Student: The target is ribonuclease VapC from Pseudomonadota, with this sequence: MRADAFVDTNILLYAISTAPEEAARKQRAREILAQPDWGLSIQVLQEFYVNATRPPQPAMRHEDAEAAIRQLLLRPVADNNAALLLDALRLKARYQLSYWDAAIVAAAVQLGASVLYSEDLQDGQEIEGVTVVNPFPKA

The starting nanobody is: QVQLVESGGGLVQSGDSLRLSCTASGRSLSDFFMGWYRQAPGKRRELVADILGDGRTFYADSVKGRFTISRDNTKDTVYLQMNSLKPEDTAVYYCNAFDIRTMTTYWGKGTQVTVSS

Structure prediction before any mutation:
């Protein structure tokens, strides 16, 4: 249940994007996902399902999204339990994060990741051994 | 493991048509998001067309109305019909397969398309 890197939800969503303007982010996301040693959390899986199936795009079929989630559950996954909640509350207060951002960071810390790939968190921020990396080029 | 083999490239004149094929071996294509990409000299590899497992298609603006992507899952083959070719379509064309279940990407070795004026 350890992972060297943690991927935030947008990494998964860019990997399946059909928007031509997102082609560069799509390629970069797929490069990250090709590495063997990344993990995620139940929150990331839940957010993936909701956004991947959202019309009009990507509007992934339920069966395909469920199949993807069943395979992703074979990776290191931080559970969404009381321990994660309490870690997230602590990180929220200490680092002045939104709760949902704190929960992502808490999950990365629990998996022992050194890198958290995220578009939305502050690039370069270090939190309890986890470095946030925004892998996408600036516009 | 999947291997992708492109064919159908070549030298053609402006205004001609060409059909590219990409055949998969090792696994059925029915589980993959398939696409065609191209790379001209000195440029980044860019998306040309995607086709989803349910048959929905998406195209780069530069090829809309001229190119058509299709798939035949019984032959494990994806096609790119390229009509009204222009010199700016000159590139190496790559087949791409993405397995959403494993988050794994497969690339073909590419096929050259050259369009002379």
């Amino acid at each position: 249940m350890r992972a060297d890197a943690f991927v935030d939800t947008n990494i998964l969503l860019y990997a399946i994007s059909t928007a031509p303007e997102e082609a560069a982010r799509k390629q970069r996301a797929r490069e990250i996902l090709a590495q063997p040693d990344w993990g995620l959390s139940i929150q990331v899986l839940q957010e993936f399902y909701v956004n991947a199936t959202r019309p009009p795009q990507p509007a992934m079929r339920h069966e395909d999204a469920e199949a993807a989630i069943r395979q992703l559950l074979l990776r290191p996954v931080a559970d969404n339990n009381a321990a994660l909640l309490l870690d997230a509350l602590r990180l929220k207060a200490r680092y002045q994060l939104s709760y949902w951002d704190a929960a992502i960071v808490a999950a990365a810390v629990q998996l022992g990741a050194s890198v958290l790939y995220s578009e939305d968190l502050q690039d370069g921020q270090e939190i309890e051994g986890v470095t946030v990396v925004n892998p996408f080029p600036k516009a | 493991q999947v291997q992708l083999v492109e064919s159908g490239g070549g030298l053609v004149q402006s205004g001609d048509s060409l059909r590219l094929s990409c055949t998969a071996s090792g696994r059925s294509l029915s589980d993959f998001f398939m696409g065609w990409y191209r790379q001209a000299p000195g440029k980044r590899r860019e998306l040309v067309a995607d086709i989803l497992g349910d048959g929905r298609t998406f195209y780069a603006d530069s090829v809309k109305g001229r190119f058509t992507i299709s798939r035949d899952n019984t032959k494990d083959t994806v096609y790119l019909q390229m009509n009204s070719l222009k010199p700016e379509d000159t590139a190496v064309y790559y087949c791409n397969a993405f397995d959403i279940r494993t988050m794994t990407t497969y690339w073909g070795k590419g096929t050259q398309v050259t369009v002379s004026s």

Tutor: Every structure and outcome here reflects a computer model's view of the interface, not an experiment.

Student: Numbering each chain sequentially, what does R101L do to the nanobody?

Tutor: Predicted affinity decreases sharply. R101, in CDR3, rests against target A67, and with leucine the model cannot place the binder reliably. The arginine's length or charge may matter.

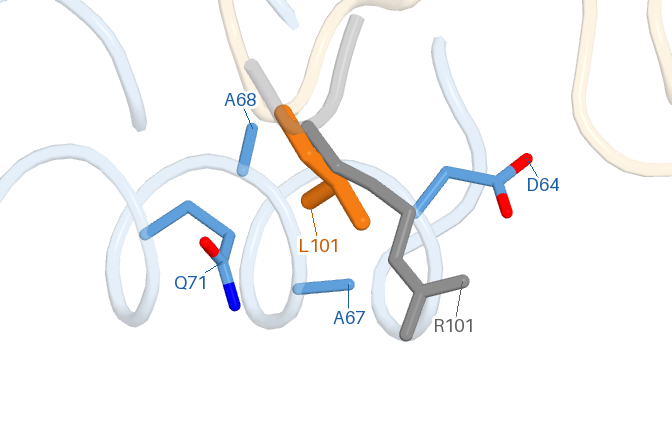
R101L, laid onto the earlier pose near target D64, A67 and Q71, with the old side chain gray, the new one orange and target residues blue. Here and below, any dashes link polar atoms that lie close in one sampled model; the text follows the consensus of the predictions, so the two can differ.

Student: What about L52Y, in CDR2?

Tutor: It ranks about the same. L52 only grazes target T18, and tyrosine finds no consistent partner. Elsewhere, gains such as a salt bridge from binder R101 to target D64 come with losses such as binder F33's contact with target M60. We keep the starting sequence as the working design.

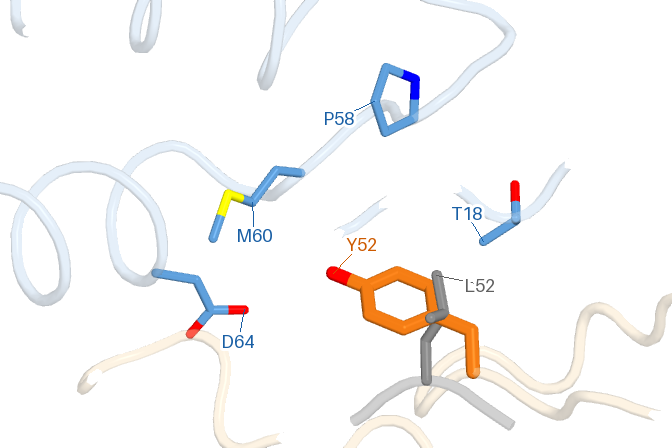
L52Y beside target T18, P58 and M60.

Student: And R56W, in the same loop?

Tutor: The variant ranks worse. R56 hydrogen-bonds to the backbone of target P58 and A59, while tryptophan leaves the binding mode uncertain. A rigid ring probably cannot reproduce those bonds.

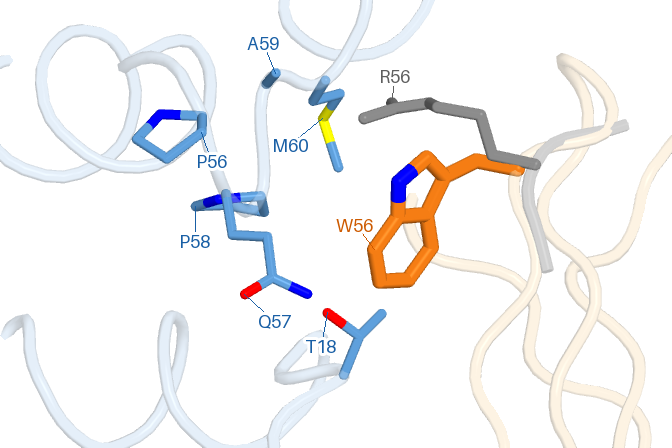
R56W, laid onto the earlier pose near target P58 and A59.

Student: How does R101K fare?

Tutor: It scores below the working design. Arginine's contact with target A67 gives way to an unsettled complex, so positive charge alone seems insufficient.

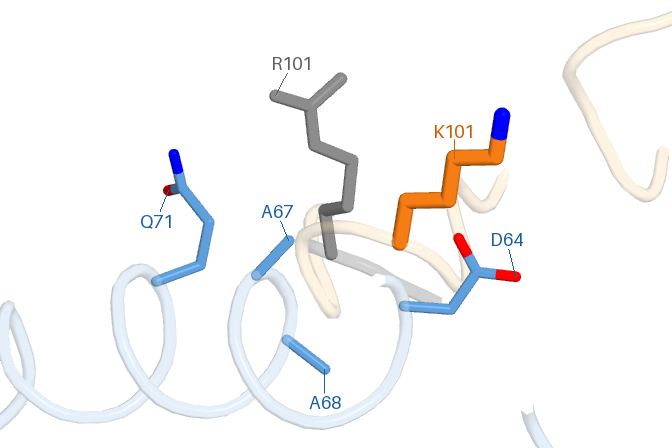
R101K near target D64, A67 and A68.

Student: What happens with R56K?

Tutor: Predicted affinity decreases, and no dependable arrangement emerges. Lysine keeps the charge but lacks arginine's broad guanidinium group, which may be needed to bond with the target backbone at P58 and A59.

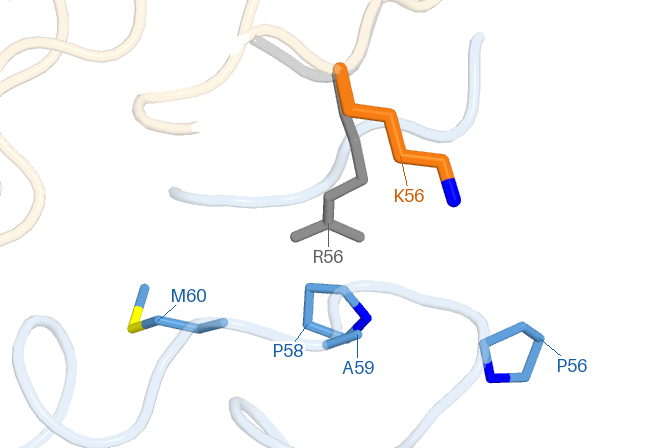
R56K, laid onto the earlier pose near target P58, A59 and M60.

Student: And D50E, also in CDR2?

Tutor: The modelled interface deteriorates badly. D50 forms a salt bridge with target K26, but with glutamate the docking is uncertain. The extra methylene may put the same charge in an awkward place.

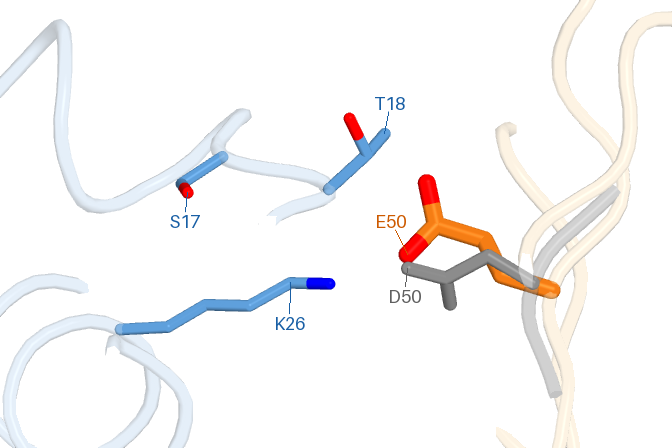
D50E, laid onto the earlier pose near target T18 and K26.

Student: What does F98E do in CDR3?

Tutor: It ranks far worse. F98 lies against target A15, I16 and R30, and the glutamate variant has no trustworthy placement. An acid could in principle pair with R30, but losing the ring's nonpolar cover over this helical surface probably costs more.

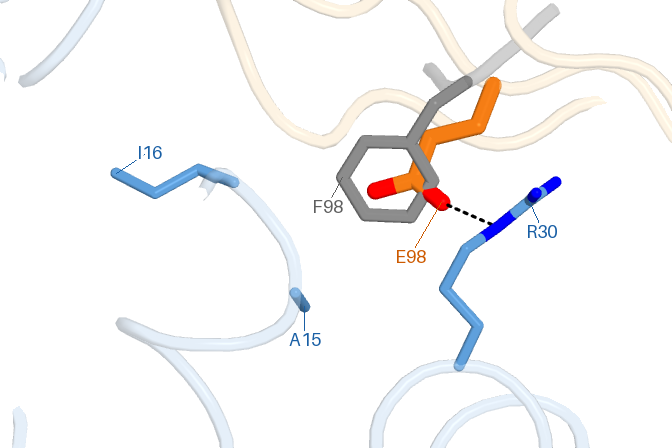
F98E beside target A15, I16 and R30.

Student: How about F58N, in CDR2?

Tutor: That scores below the working design. F58 leans on target T18 and Q57, whereas asparagine yields no clear binding mode. A small polar group likely covers these loops poorly.

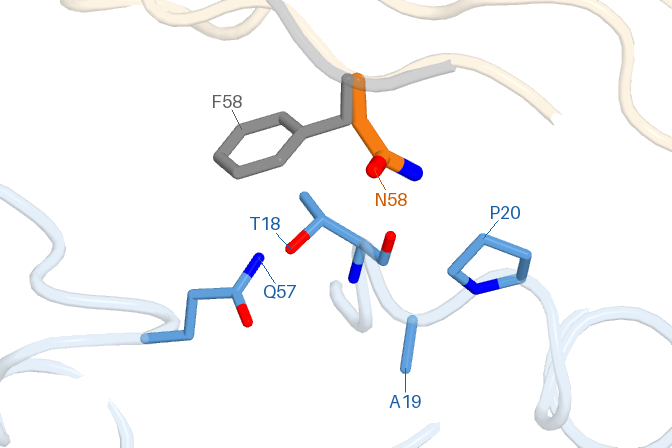
F58N, laid onto the earlier pose near target T18 and Q57.

Student: What comes of L52H+F58I+M103F?

Tutor: Predicted affinity increases greatly, and this becomes the working design. The binder shifts its position. H52 now sits against target T18, which leucine only brushed. I58 keeps T18 and trades Q57 for target A19, P20 and A23. In CDR3, M103 met target L12, L33, W38, F48 and L72; F103 keeps L12, L33 and F48 and meets I16 and A68. An aromatic ring plausibly suits that hydrophobic pocket, but the substitutions arrive together, so none can take the credit alone. The shift also brings binder D31 near target D64, a like charge.

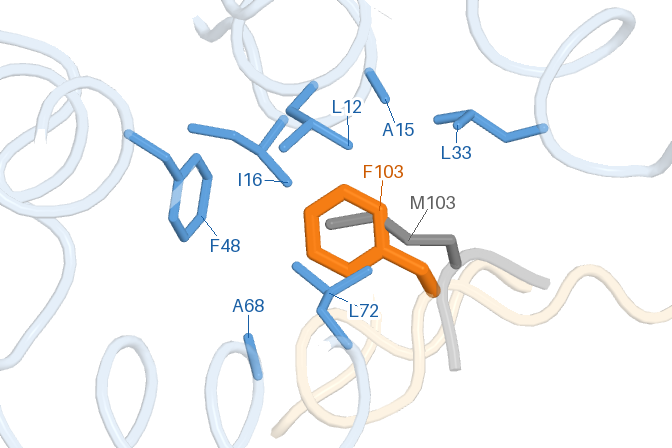
M103F among target L12, I16, L33, F48 and A68.

Student: From there, what does R56S do?

Tutor: The modelled interface deteriorates. In the shifted pose, R56 rests on target T18 and hydrogen-bonds to both T18 and the P58 backbone. Serine hardly reaches T18. Binder H52 gains a hydrogen bond to target K26, apparently too little compensation.

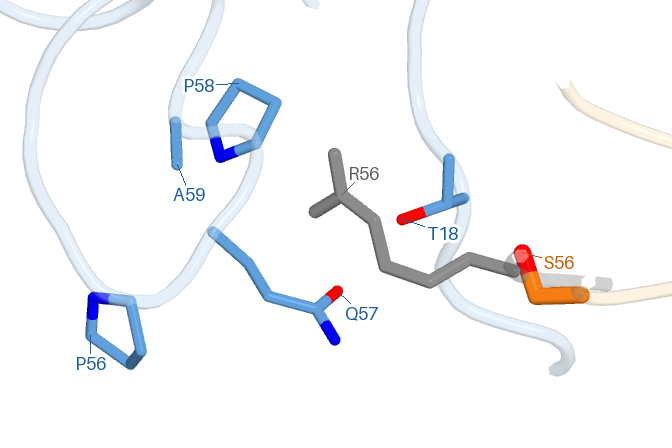
R56S near target T18 and P58.

Student: And I100L, in CDR3?

Tutor: Predicted affinity is essentially unchanged. Isoleucine touches target M60 and D64, while leucine touches I16 instead. That looks like an even exchange, and I100 stays.

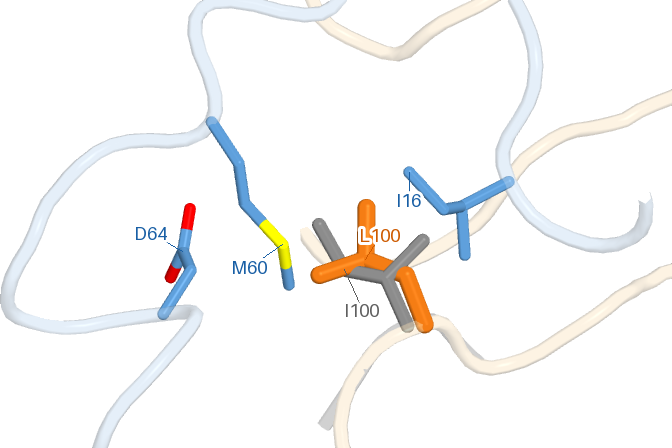
I100L near target I16, M60 and D64.

Student: What about its neighbour, T102I?

Tutor: It ranks worse. Both side chains lie against target Q71, so the contacts don't explain the drop. Threonine's hydroxyl may simply be more comfortable beside a polar glutamine.

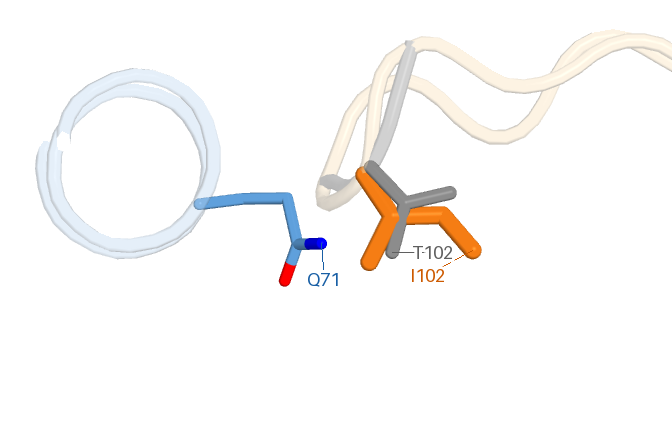
T102I beside target Q71.

Student: How does D31N, in CDR1, turn out?

Tutor: It scores above the working design and replaces it. D31 sits near the negative target D64, and neutral N31 only skims that residue. Removing the repulsion while keeping a similar shape is the likely benefit. Binder R44 also no longer lies near the like-charged target R28.

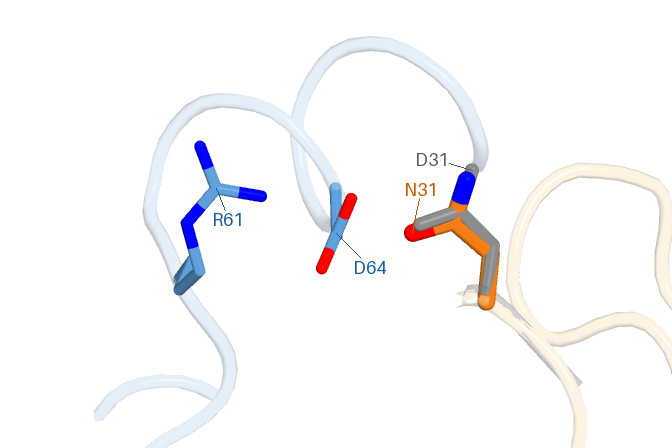
D31N near target R61 and D64.

Student: What does D50E do in this background?

Tutor: Predicted affinity decreases. Aspartate and glutamate both form salt bridges with target K26 and R30, but the surroundings loosen. Binder F33 loses target K26, and framework L47 loses its contact with target A23 and its backbone hydrogen bond to Q27. The shorter acid seems to allow a closer fit.

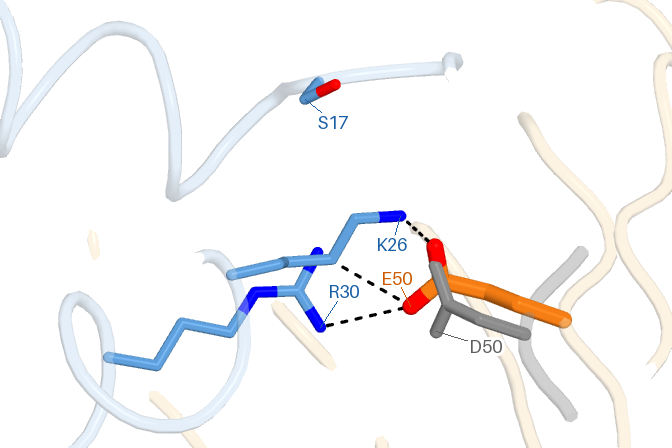
D50E with target K26 and R30.

Student: And R101K here?

Tutor: This variant ranks worse. Lysine retains the salt bridge to target D64 and the contact with A67, and avoids arginine's closeness to the positive target R61. However, it no longer nestles against D64. Binder I100 loses D64 too, and F103 swaps target A68 for A15. Arginine's broader tip may seat CDR3 better.

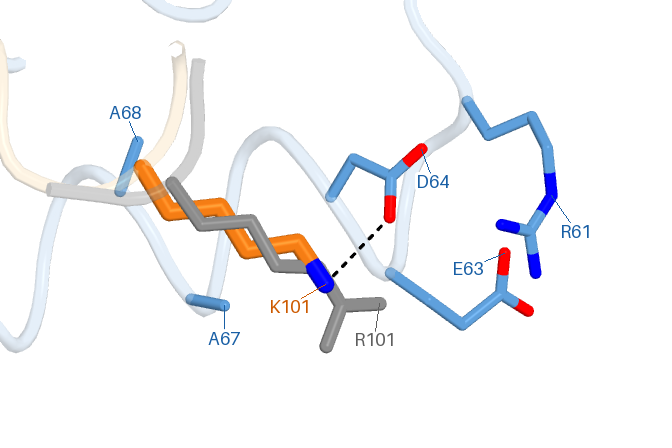
R101K near target R61, D64 and A67.

Student: What is the effect of I100M?

Tutor: The modelled interface improves, and the substitution is carried forward. Here isoleucine touches target I16, M60 and D64, and methionine only I16. Binder F103 gains target A15 but loses L33 and A68, and R101 lies less snugly against D64. These contacts don't account for the gain, especially as leucine also touched I16 without benefit. Methionine's flexible, unbranched chain might fit more easily.

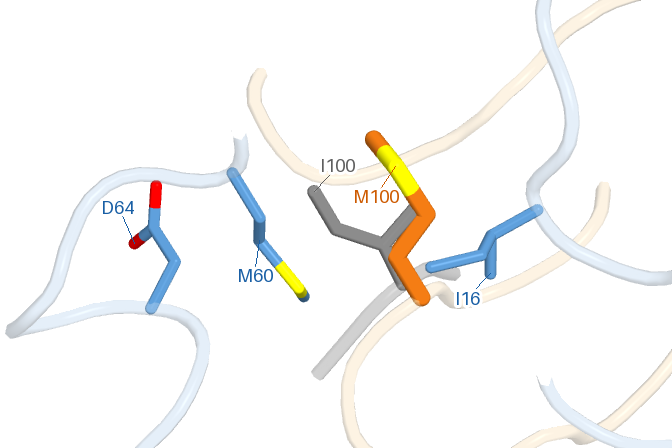
I100M near target I16, M60 and D64.

Student: And R56Y?

Tutor: It scores far below the working design. Arginine's hydrogen bonds to target T18 and the P58 backbone give way to a complex the model cannot settle. As with tryptophan, a ring seems a poor stand-in for a long, flexible hydrogen-bond donor.

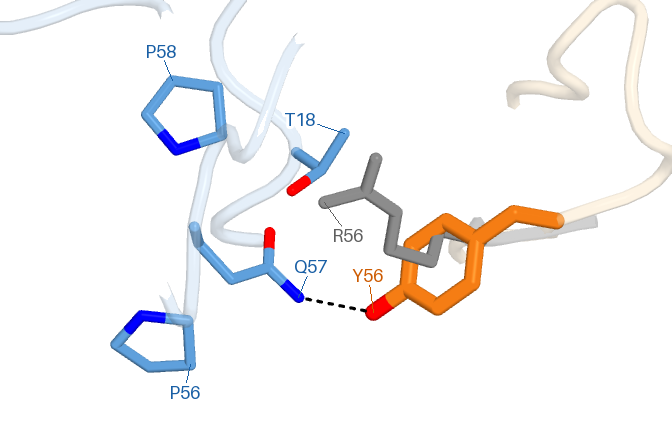
R56Y near target T18 and P58.

Student: Which design comes out best overall?

Tutor: The one carrying D31N+L52H+F58I+I100M+M103F, which ranks far better than the start and has a confidently predicted interface: QVQLVESGGGLVQSGDSLRLSCTASGRSLSNFFMGWYRQAPGKRRELVADIHGDGRTIYADSVKGRFTISRDNTKDTVYLQMNSLKPEDTAVYYCNAFDMRTFTTYWGKGTQVTVSS

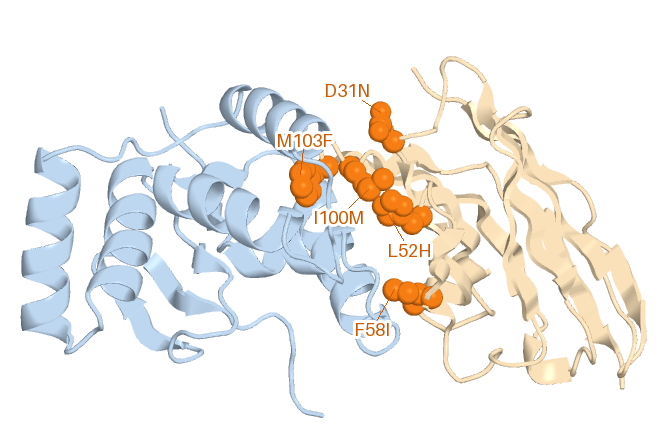
The whole final complex, with the target pale blue, the binder pale orange and the side chains that differ from the start as orange spheres.

Student: So what does this target want from a binder?

Tutor: The predictions favor nonpolar side chains in CDR3 against the target's helices: F103 among target L12, A15, I16, F48 and L72, F98 over A15 and R30, and M100 on I16. Binder F33 covers target I16, T18, K26 and R30, while H52 and I58 meet the loop around T18, though their individual contributions are unresolved. Framework Y37, R45 and L47 engage target Q27.

The polar positions favor particular shapes: a short acid at binder 50 for target K26 and R30, arginine at 56 for target T18 and the P58 backbone, and arginine at 101 for target D64. Neutral asparagine is preferred at binder 31, and threonine at 102.

The predictions argue against an acid at binder 31 or 98, asparagine at 58, isoleucine at 102, and rings or serine at 56. Even keeping the charge falls short, with glutamate at 50 or lysine at 56 or 101.